Our target is NADPH-dependent 7-cyano-7-deazaguanine reductase from an Actinomycetes bacterium: MLETLENRFQGRDYLVELGAPEFTSICPLTDAPDFGELTIRYVPGEKLFELKSLRDYLTSFRERKILQEEVVNEVLERLVADGAPRFVEVEGEFAARGGMTTRVVASAGELPDSWISD

We start from this 93-residue minibinder: QISPAELDARIASLIEQVEEAKQAVRRIRRAAKARGGKGKPSPAERAQKKALGQQVWTLQREIRRAIRHADPRQRRELGGLSHEALKQRYALR

Folding the sequences together gives this model.
């Protein structure tokens, strides 16, 4: 479970952007490491993600045999379950294999109307 | 890899699209408020506002990605700027 902190500024909607530039996991088809960068962007609800816990969680994928698409969606589901953000997006950019790059983007929740300031 | 001038043009274009979408949302809000005391958008207006909000989110992500992948000098210059600071730097008028 991810650790969270209280969001003391619930009266405004704001963006938190988090980067994990050294993400790695294991390709289940080749047993070779996959390398990439994850970017997490969210609009907090009641909770903020505690950064050391989040870093440790993402690092736990290092020995996991998992598809790149599954990584992005599993991380998204964990963020929703543990932090209940108003809106969250996970983007993975993964190193080329066989001349092809992979970018996976998934999101959950609804952007609040106040996110676009007037 | 694109040149600094090409990056500047792309960022300026993306910012313009963000501002156009924000203006469209403001027009919906104003129109709904003018129709009645509760200021309630129609179902079609709610769907349009949702799509515009998603568009803004996507465009701002693309601006940050463009900056992340820029050469080291441009990345240093632009990477710490808020959206409002980027908007001011790339003002079209």
């Amino acid at each position: 479970m991810l650790e969270t902190l209280e969001n003391r500024f619930q009266g405004r909607d704001y963006l938190v952007e988090l980067g994990a530039p050294e993400f790695t996991s294991i390709c289940p088809l080749t047993d070779a490491p996959d390398f990439g960068e994850l970017t997490i962007r969210y609009v907090p609800g009641e909770k903020l993600f505690e950064l050391k816990s989040l870093r440790d969680y993402l690092t736990s994928f290092r020995e996991r045999k998992i598809l790149q698409e599954e990584v992005v969606n599993e991380v998204l589901e964990r963020l929703v379950a543990d932090g209940a953000p108003r809106f969250v997006e996970v983007e993975g950019e993964f190193a080329a294999r066989g001349g092809m790059t992979t970018r996976v983007v998934a999101s959950a929740g609804e952007l609040p109307d106040s996110w676009i300031s007037d | 890899q694109i040149s600094p001038a090409e990056l500047d043009a792309r960022i300026a274009s993306l910012i313009e699209q963000v501002e156009e979408a924000k203006q469209a949302v403001r027009r919906i809000r104003r129109a709904a408020k003018a129709r009645g005391g509760k200021g309630k958008p129609s179902p079609a207006e709610r769907a349009q506002k949702k799509a515009l909000g998603q568009q803004v989110w996507t465009l701002q992500r693309e601006i940050r990605r463009a900056i992340r992948h820029a050469d080291p000098r441009q990345r240093r210059e632009l990477g710490g700027l808020s959206h409002e600071a980027l908007k001011q730097r790339y003002a079209l008028r």

The site is a face of the target's beta sheet together with its C-terminal tail. The sheet mixes charges, with R41 and R103 beside E89, E91 and E93, while the tail sets hydrophobic L111, W115 and I116 among acidic residues. The binder lays its second helix across both, and its first helix reaches the tail. None of these binders has been made or tested, so every structure and binding effect is a prediction. Each variant edits the best binder so far, which we call the working design, and is compared with it.

We begin with E62I, which is predicted to weaken binding. The glutamate on the binder's second helix forms a salt bridge with target R103. Isoleucine has no charge to offer, and the binder can no longer be placed reliably, which suggests that the bridge matters.

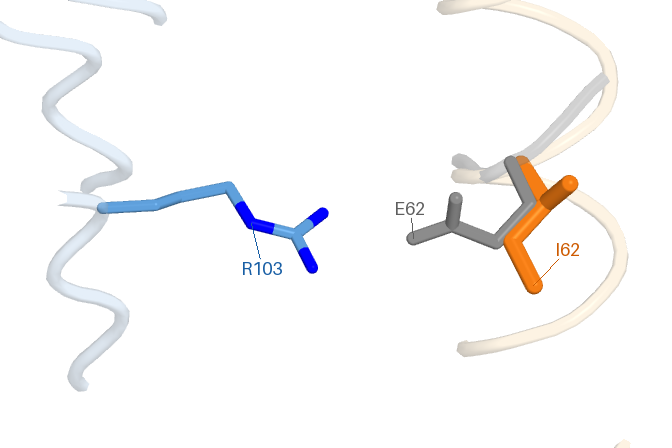
E62I beside target R103, with the old side chain in gray, the new one in orange and target residues in blue. These views use one predicted model apiece and draw its polar contacts as dashes; a bond that most other predictions lack is treated as absent in the text.

Where R26T is made, predicted affinity is preserved. This first-helix arginine only grazes target D118, so little seems lost when threonine finds no lasting partner. With nothing gained, we keep arginine.

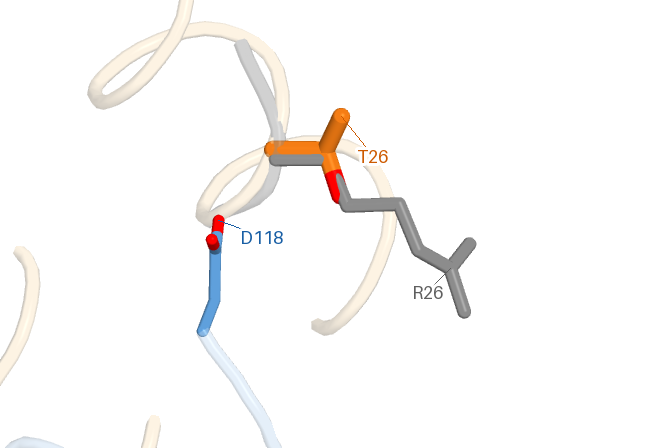
R26T near target D118, with the old binder laid onto the new pose.

H69R leaves the modelled grip much as it was. A hydrogen bond from the second helix to target E93 becomes a salt bridge, while binder R61 stops resting against target R41. Those changes may offset each other, and histidine stays.

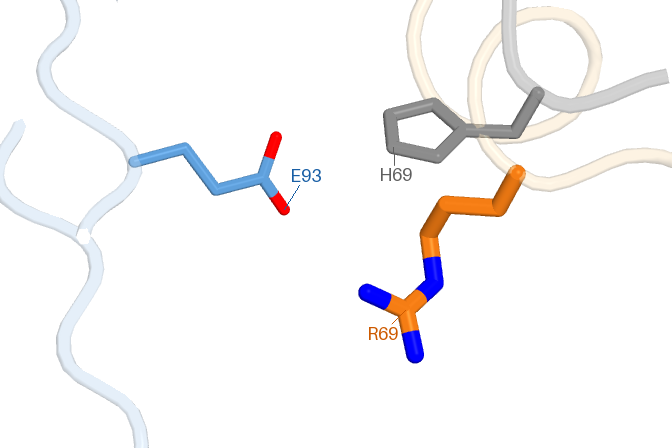
H69R beside target E93.

What L52F does to predicted binding is leave it about as is. Leucine, on the second helix, just brushes target I116, and the larger ring makes no stable contact. Bulk apparently has little to work with here, so we do not adopt it.

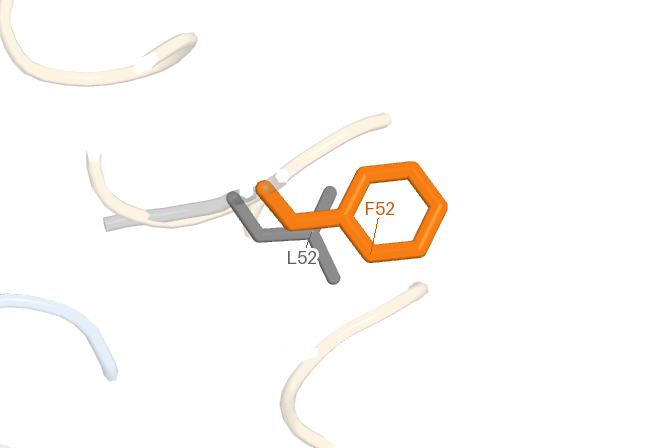
L52F, with no target residue close enough to draw.

With R61F, computed affinity slips. This second-helix arginine lies against target R41, E89 and V105 and pairs its charge with E89. Phenylalanine would relieve repulsion from target R41 and R103, but the resulting pose is uncertain. The salt bridge is probably worth that repulsion, and arginine remains.

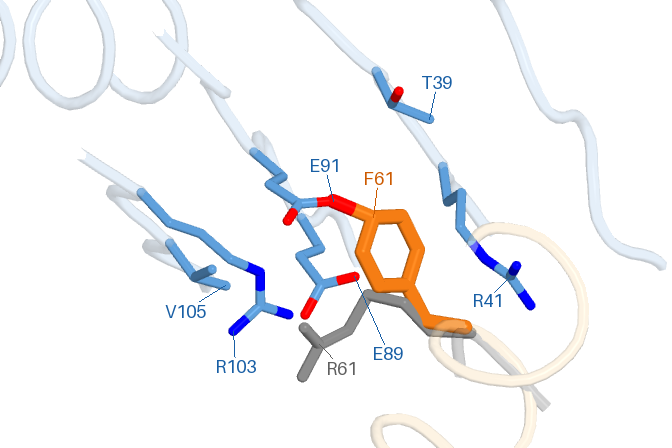
R61F among target R41, E89, R103 and V105.

Now the binder takes R29W, Q54L, W57M and R65W together, and its predicted grip loosens. Binder W57 nestles among target L15, F87, L111 and W115 and hydrogen-bonds to E89, a role methionine could hardly fill. Binder R29 and R65 bridge to target D118 and E93, while binder Q54 is marginal. With four edits and no trustworthy pose, we cannot assign blame, and we keep none.

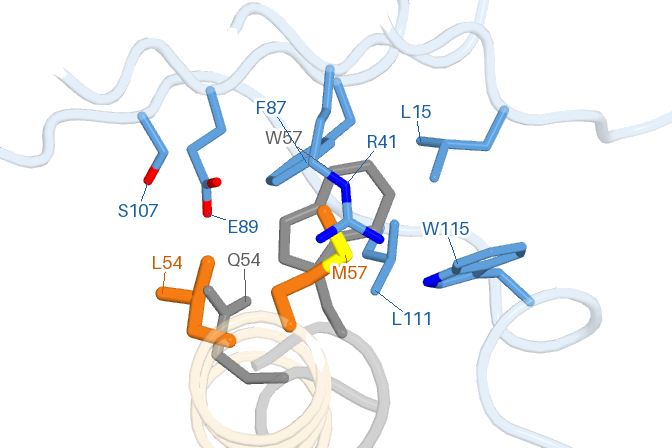
W57M and Q54L, with target residues including L15, F87, L111 and W115.

R65K is predicted to weaken binding. The second-helix arginine lies across target E93 and R103 and forms a salt bridge with E93. Lysine retains the charge, yet yields no dependable pose, so arginine's reach or flat end may be what counts. The working design stands.

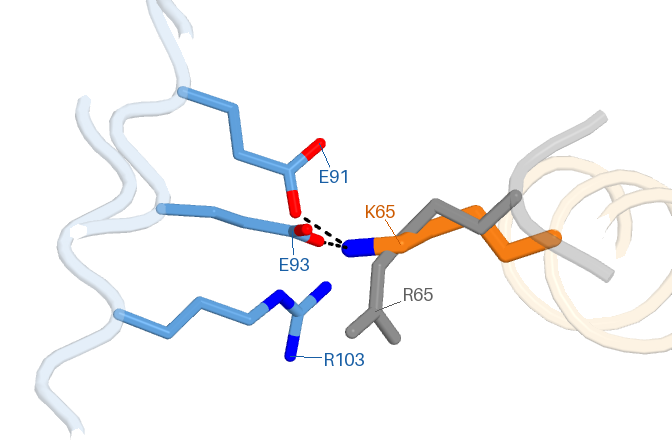
R65K beside target E91, E93 and R103.

Where R65F is made, predicted affinity climbs. The ring still lies across target E93 and R103, giving up the salt bridge but also removing a positive charge beside R103. Read alongside lysine, this suggests a preference for a broad, flat, neutral side chain. Elsewhere, binder K50 settles against target E110, and binder R61 leaves target R41. We carry R65F forward.

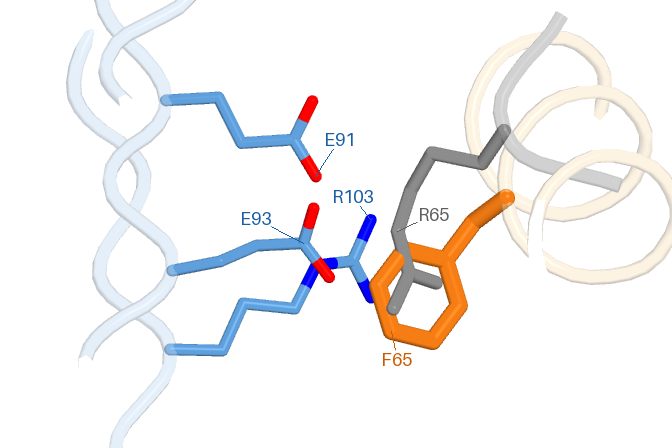
R65F beside target E91, E93 and R103.

V25A keeps the modelled grip about the same. Valine on the first helix leans on target I116, which alanine scarcely reaches. That small hydrophobic contact seems dispensable, though we retain valine.

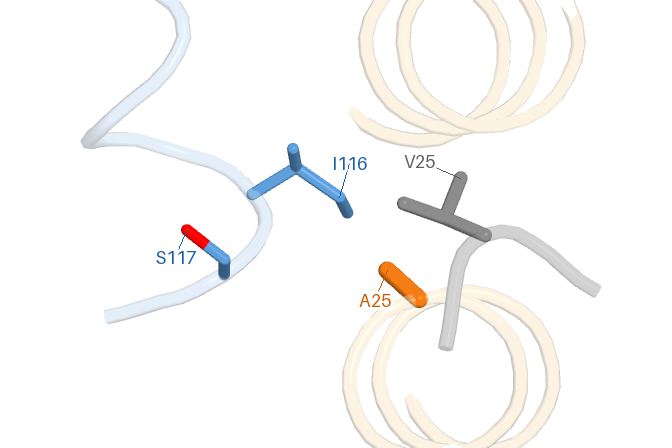
V25A near target I116 and S117.

R68N leaves predicted binding essentially as is. The second helix loses salt bridges to target E91 and E93, but also sheds a like charge near target R41. Attraction and repulsion may roughly cancel, or these bridges may simply be worth little. Arginine stays.

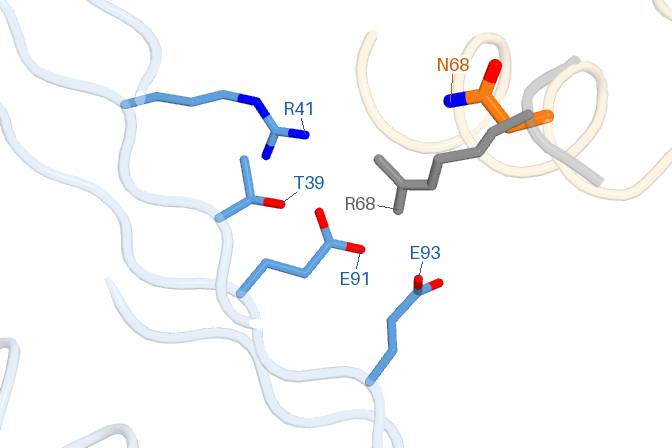
R68N near target T39, R41, E91 and E93.

With V25L, R29K, R68K and H69E, computed affinity falls sharply, and the binder has no reliable placement. Binder V25 and R29 normally hold the tail, and binder R68 and H69 both engage target E93. A glutamate at 69 could repel that acid, and the shorter lysines could miss their partners, but none of these edits is tested alone. All are dropped.

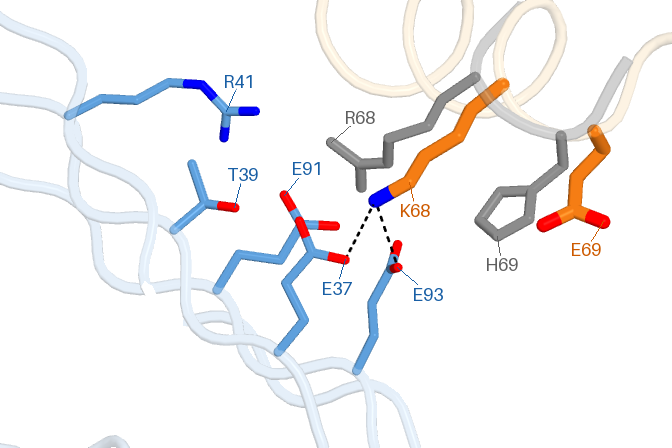
R68K and H69E, with target residues including R41, E91 and E93.

The binder is altered by V25G, K50E, Q54L and E62K, and its predicted grip loosens greatly. The pose is too uncertain to read. Still, two edits reverse the charge in a salt bridge, putting an acid by target E110 and a base by target R103, and glycine may destabilize the first helix. Any of these could contribute, and the working design is unchanged.

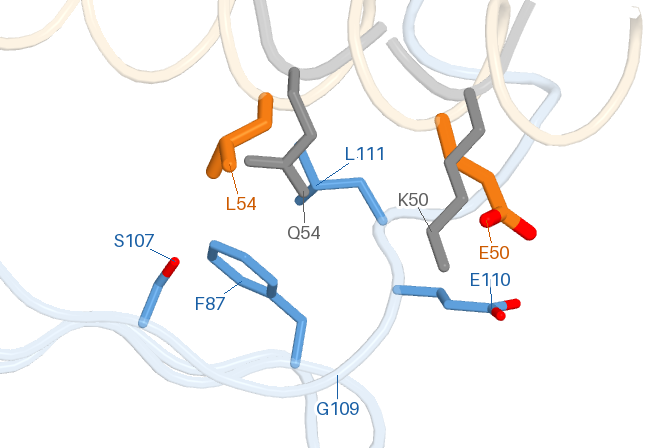
Q54L and K50E, with target residues including F87, E110 and L111.

Together, K49I, R61K, E62D and R64W are expected to weaken binding. Tryptophan finds target L15, but isoleucine loses target I116. Lysine keeps the bridge to target E89 without lying against V105, and the shorter aspartate no longer holds target R103. The losses seem to outweigh the gains, so we set the group aside.

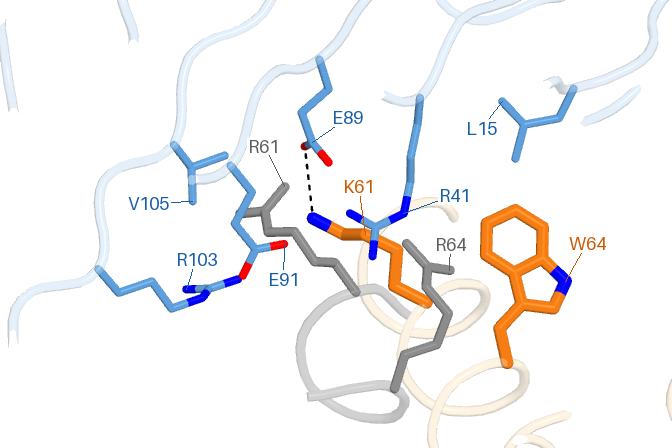
R61K and R64W, with target residues including L15, R41, E89 and V105.

Where G53K is made, predicted affinity climbs steeply. Glycine on the second helix hardly meets the tail. Lysine reaches along target L111, hydrogen-bonds to its backbone, and bridges to target E110 and D113. It appears to fill a vacant, acidic niche, easily repaying the lost bridge from binder K50 to target E110. G53K joins R65F in the working design.

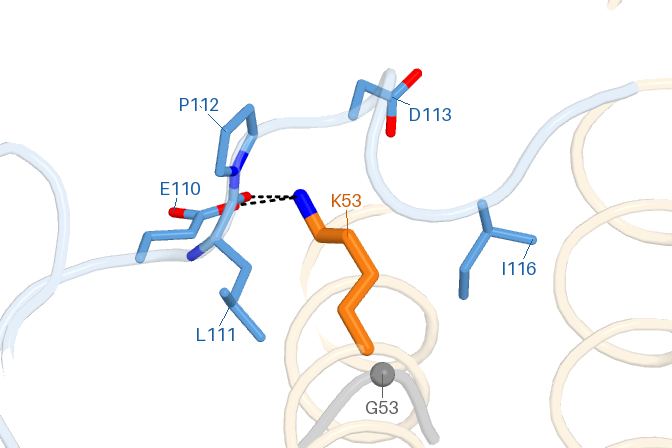
G53K among target E110, L111, P112, D113 and I116.

V25N, R26A, K53R and F65H loosen the modelled grip. Arginine preserves the interactions of lysine at 53, and asparagine still meets target I116. However, alanine gives up the hydrogen bonds that binder R26 now makes to target S117, and histidine, smaller and more polar than phenylalanine, loses target E93. Binder R29 also loses hydrogen bonds to the tail's backbone. We cannot separate these effects, and keep none of the edits.

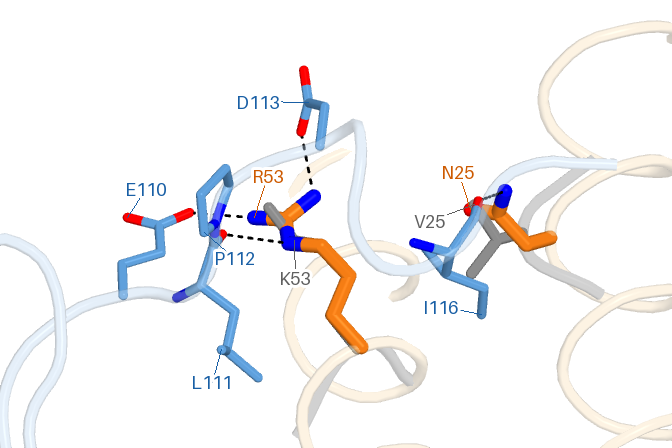
K53R and V25N, with target residues including E110, L111, D113 and I116.

What Q60E does to computed binding is very little. This second-helix glutamine only skims target W115, and glutamate has no consistent partner, so the position looks peripheral. The working design stays as it is.

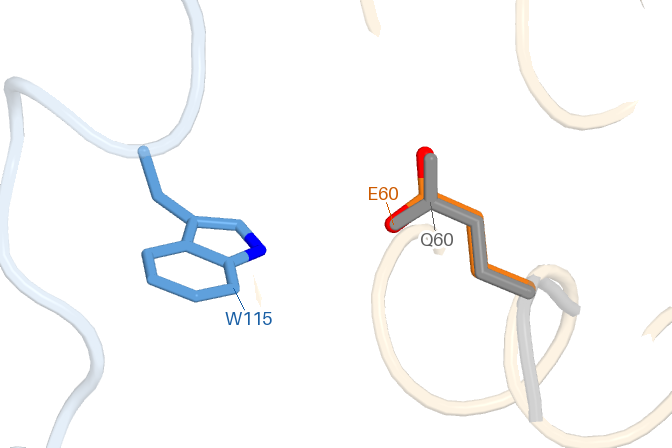
Q60E near target W115.

With E62Q, predicted affinity slips. Glutamine has nearly the shape of glutamate but no charge, so the bridge to target R103 disappears, and binder F65 also comes away from target E93. Every replacement we have seen at 62 fits a need for both negative charge and reach. We keep glutamate.

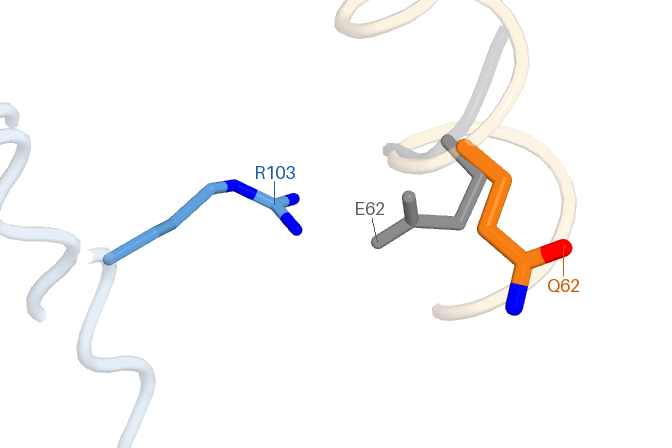
E62Q beside target R103.

The binder takes A47Q, T58D, Q60E and H83Y, and its predicted grip tightens. The edited residues' contacts do not explain why. Positions 47 and 60 on the second helix and 83 on the fourth have no stable partner, and the aspartate sits near a like charge, target E89. The effect may be indirect, since binder Q54 now rests on target F87 and hydrogen-bonds to S107, although binder R61 fits less closely against target E89. We carry all four forward without crediting any one.

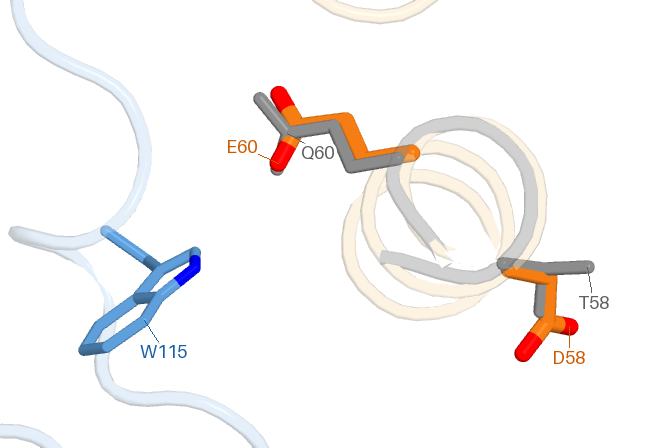
T58D and Q60E, shown with target W115.

That gives our best design, which carries A47Q, G53K, T58D, Q60E, R65F and H83Y and is predicted to bind far better than the start, through a confidently modelled interface: QISPAELDARIASLIEQVEEAKQAVRRIRRAAKARGGKGKPSPAERQQKKALKQQVWDLEREIRFAIRHADPRQRRELGGLSYEALKQRYALR

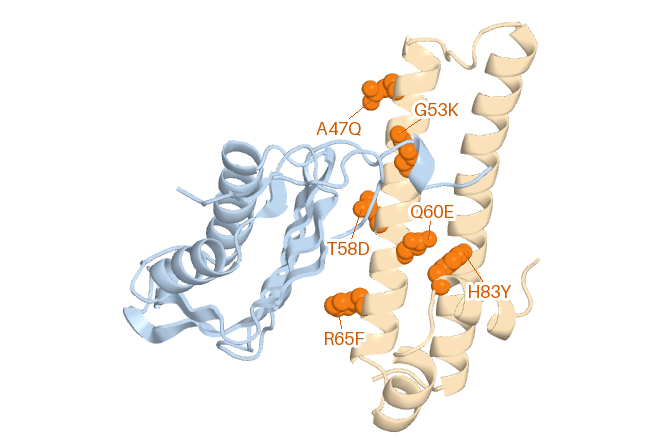
The whole final complex, with the target in pale blue, the binder in pale orange and side chains that differ from the start as orange spheres.

So what does this target want? The predictions favor a helix that spans sheet and tail, with a long, positive side chain at binder position 53 to meet target E110 and D113, phenylalanine at 65 across target E93 and R103, arginine at 61 for target E89, and glutamate at 62 for target R103. Binder W57 looks like the hydrophobic anchor, though it is never edited alone. Binder Q54 adds contact with the sheet, while binder K22, V25, R26, R29 and V56 hold the tail.

The predictions argue against neutralizing binder position 62, or putting phenylalanine at 61 or lysine at 65. Less directly, they warn against shortening the acid at 62, reversing paired charges, or giving up hydrogen bonds to the tail's backbone. The single edits at binder positions 25, 52, 60 and 68 make little difference, so the modelled interface has some latitude there.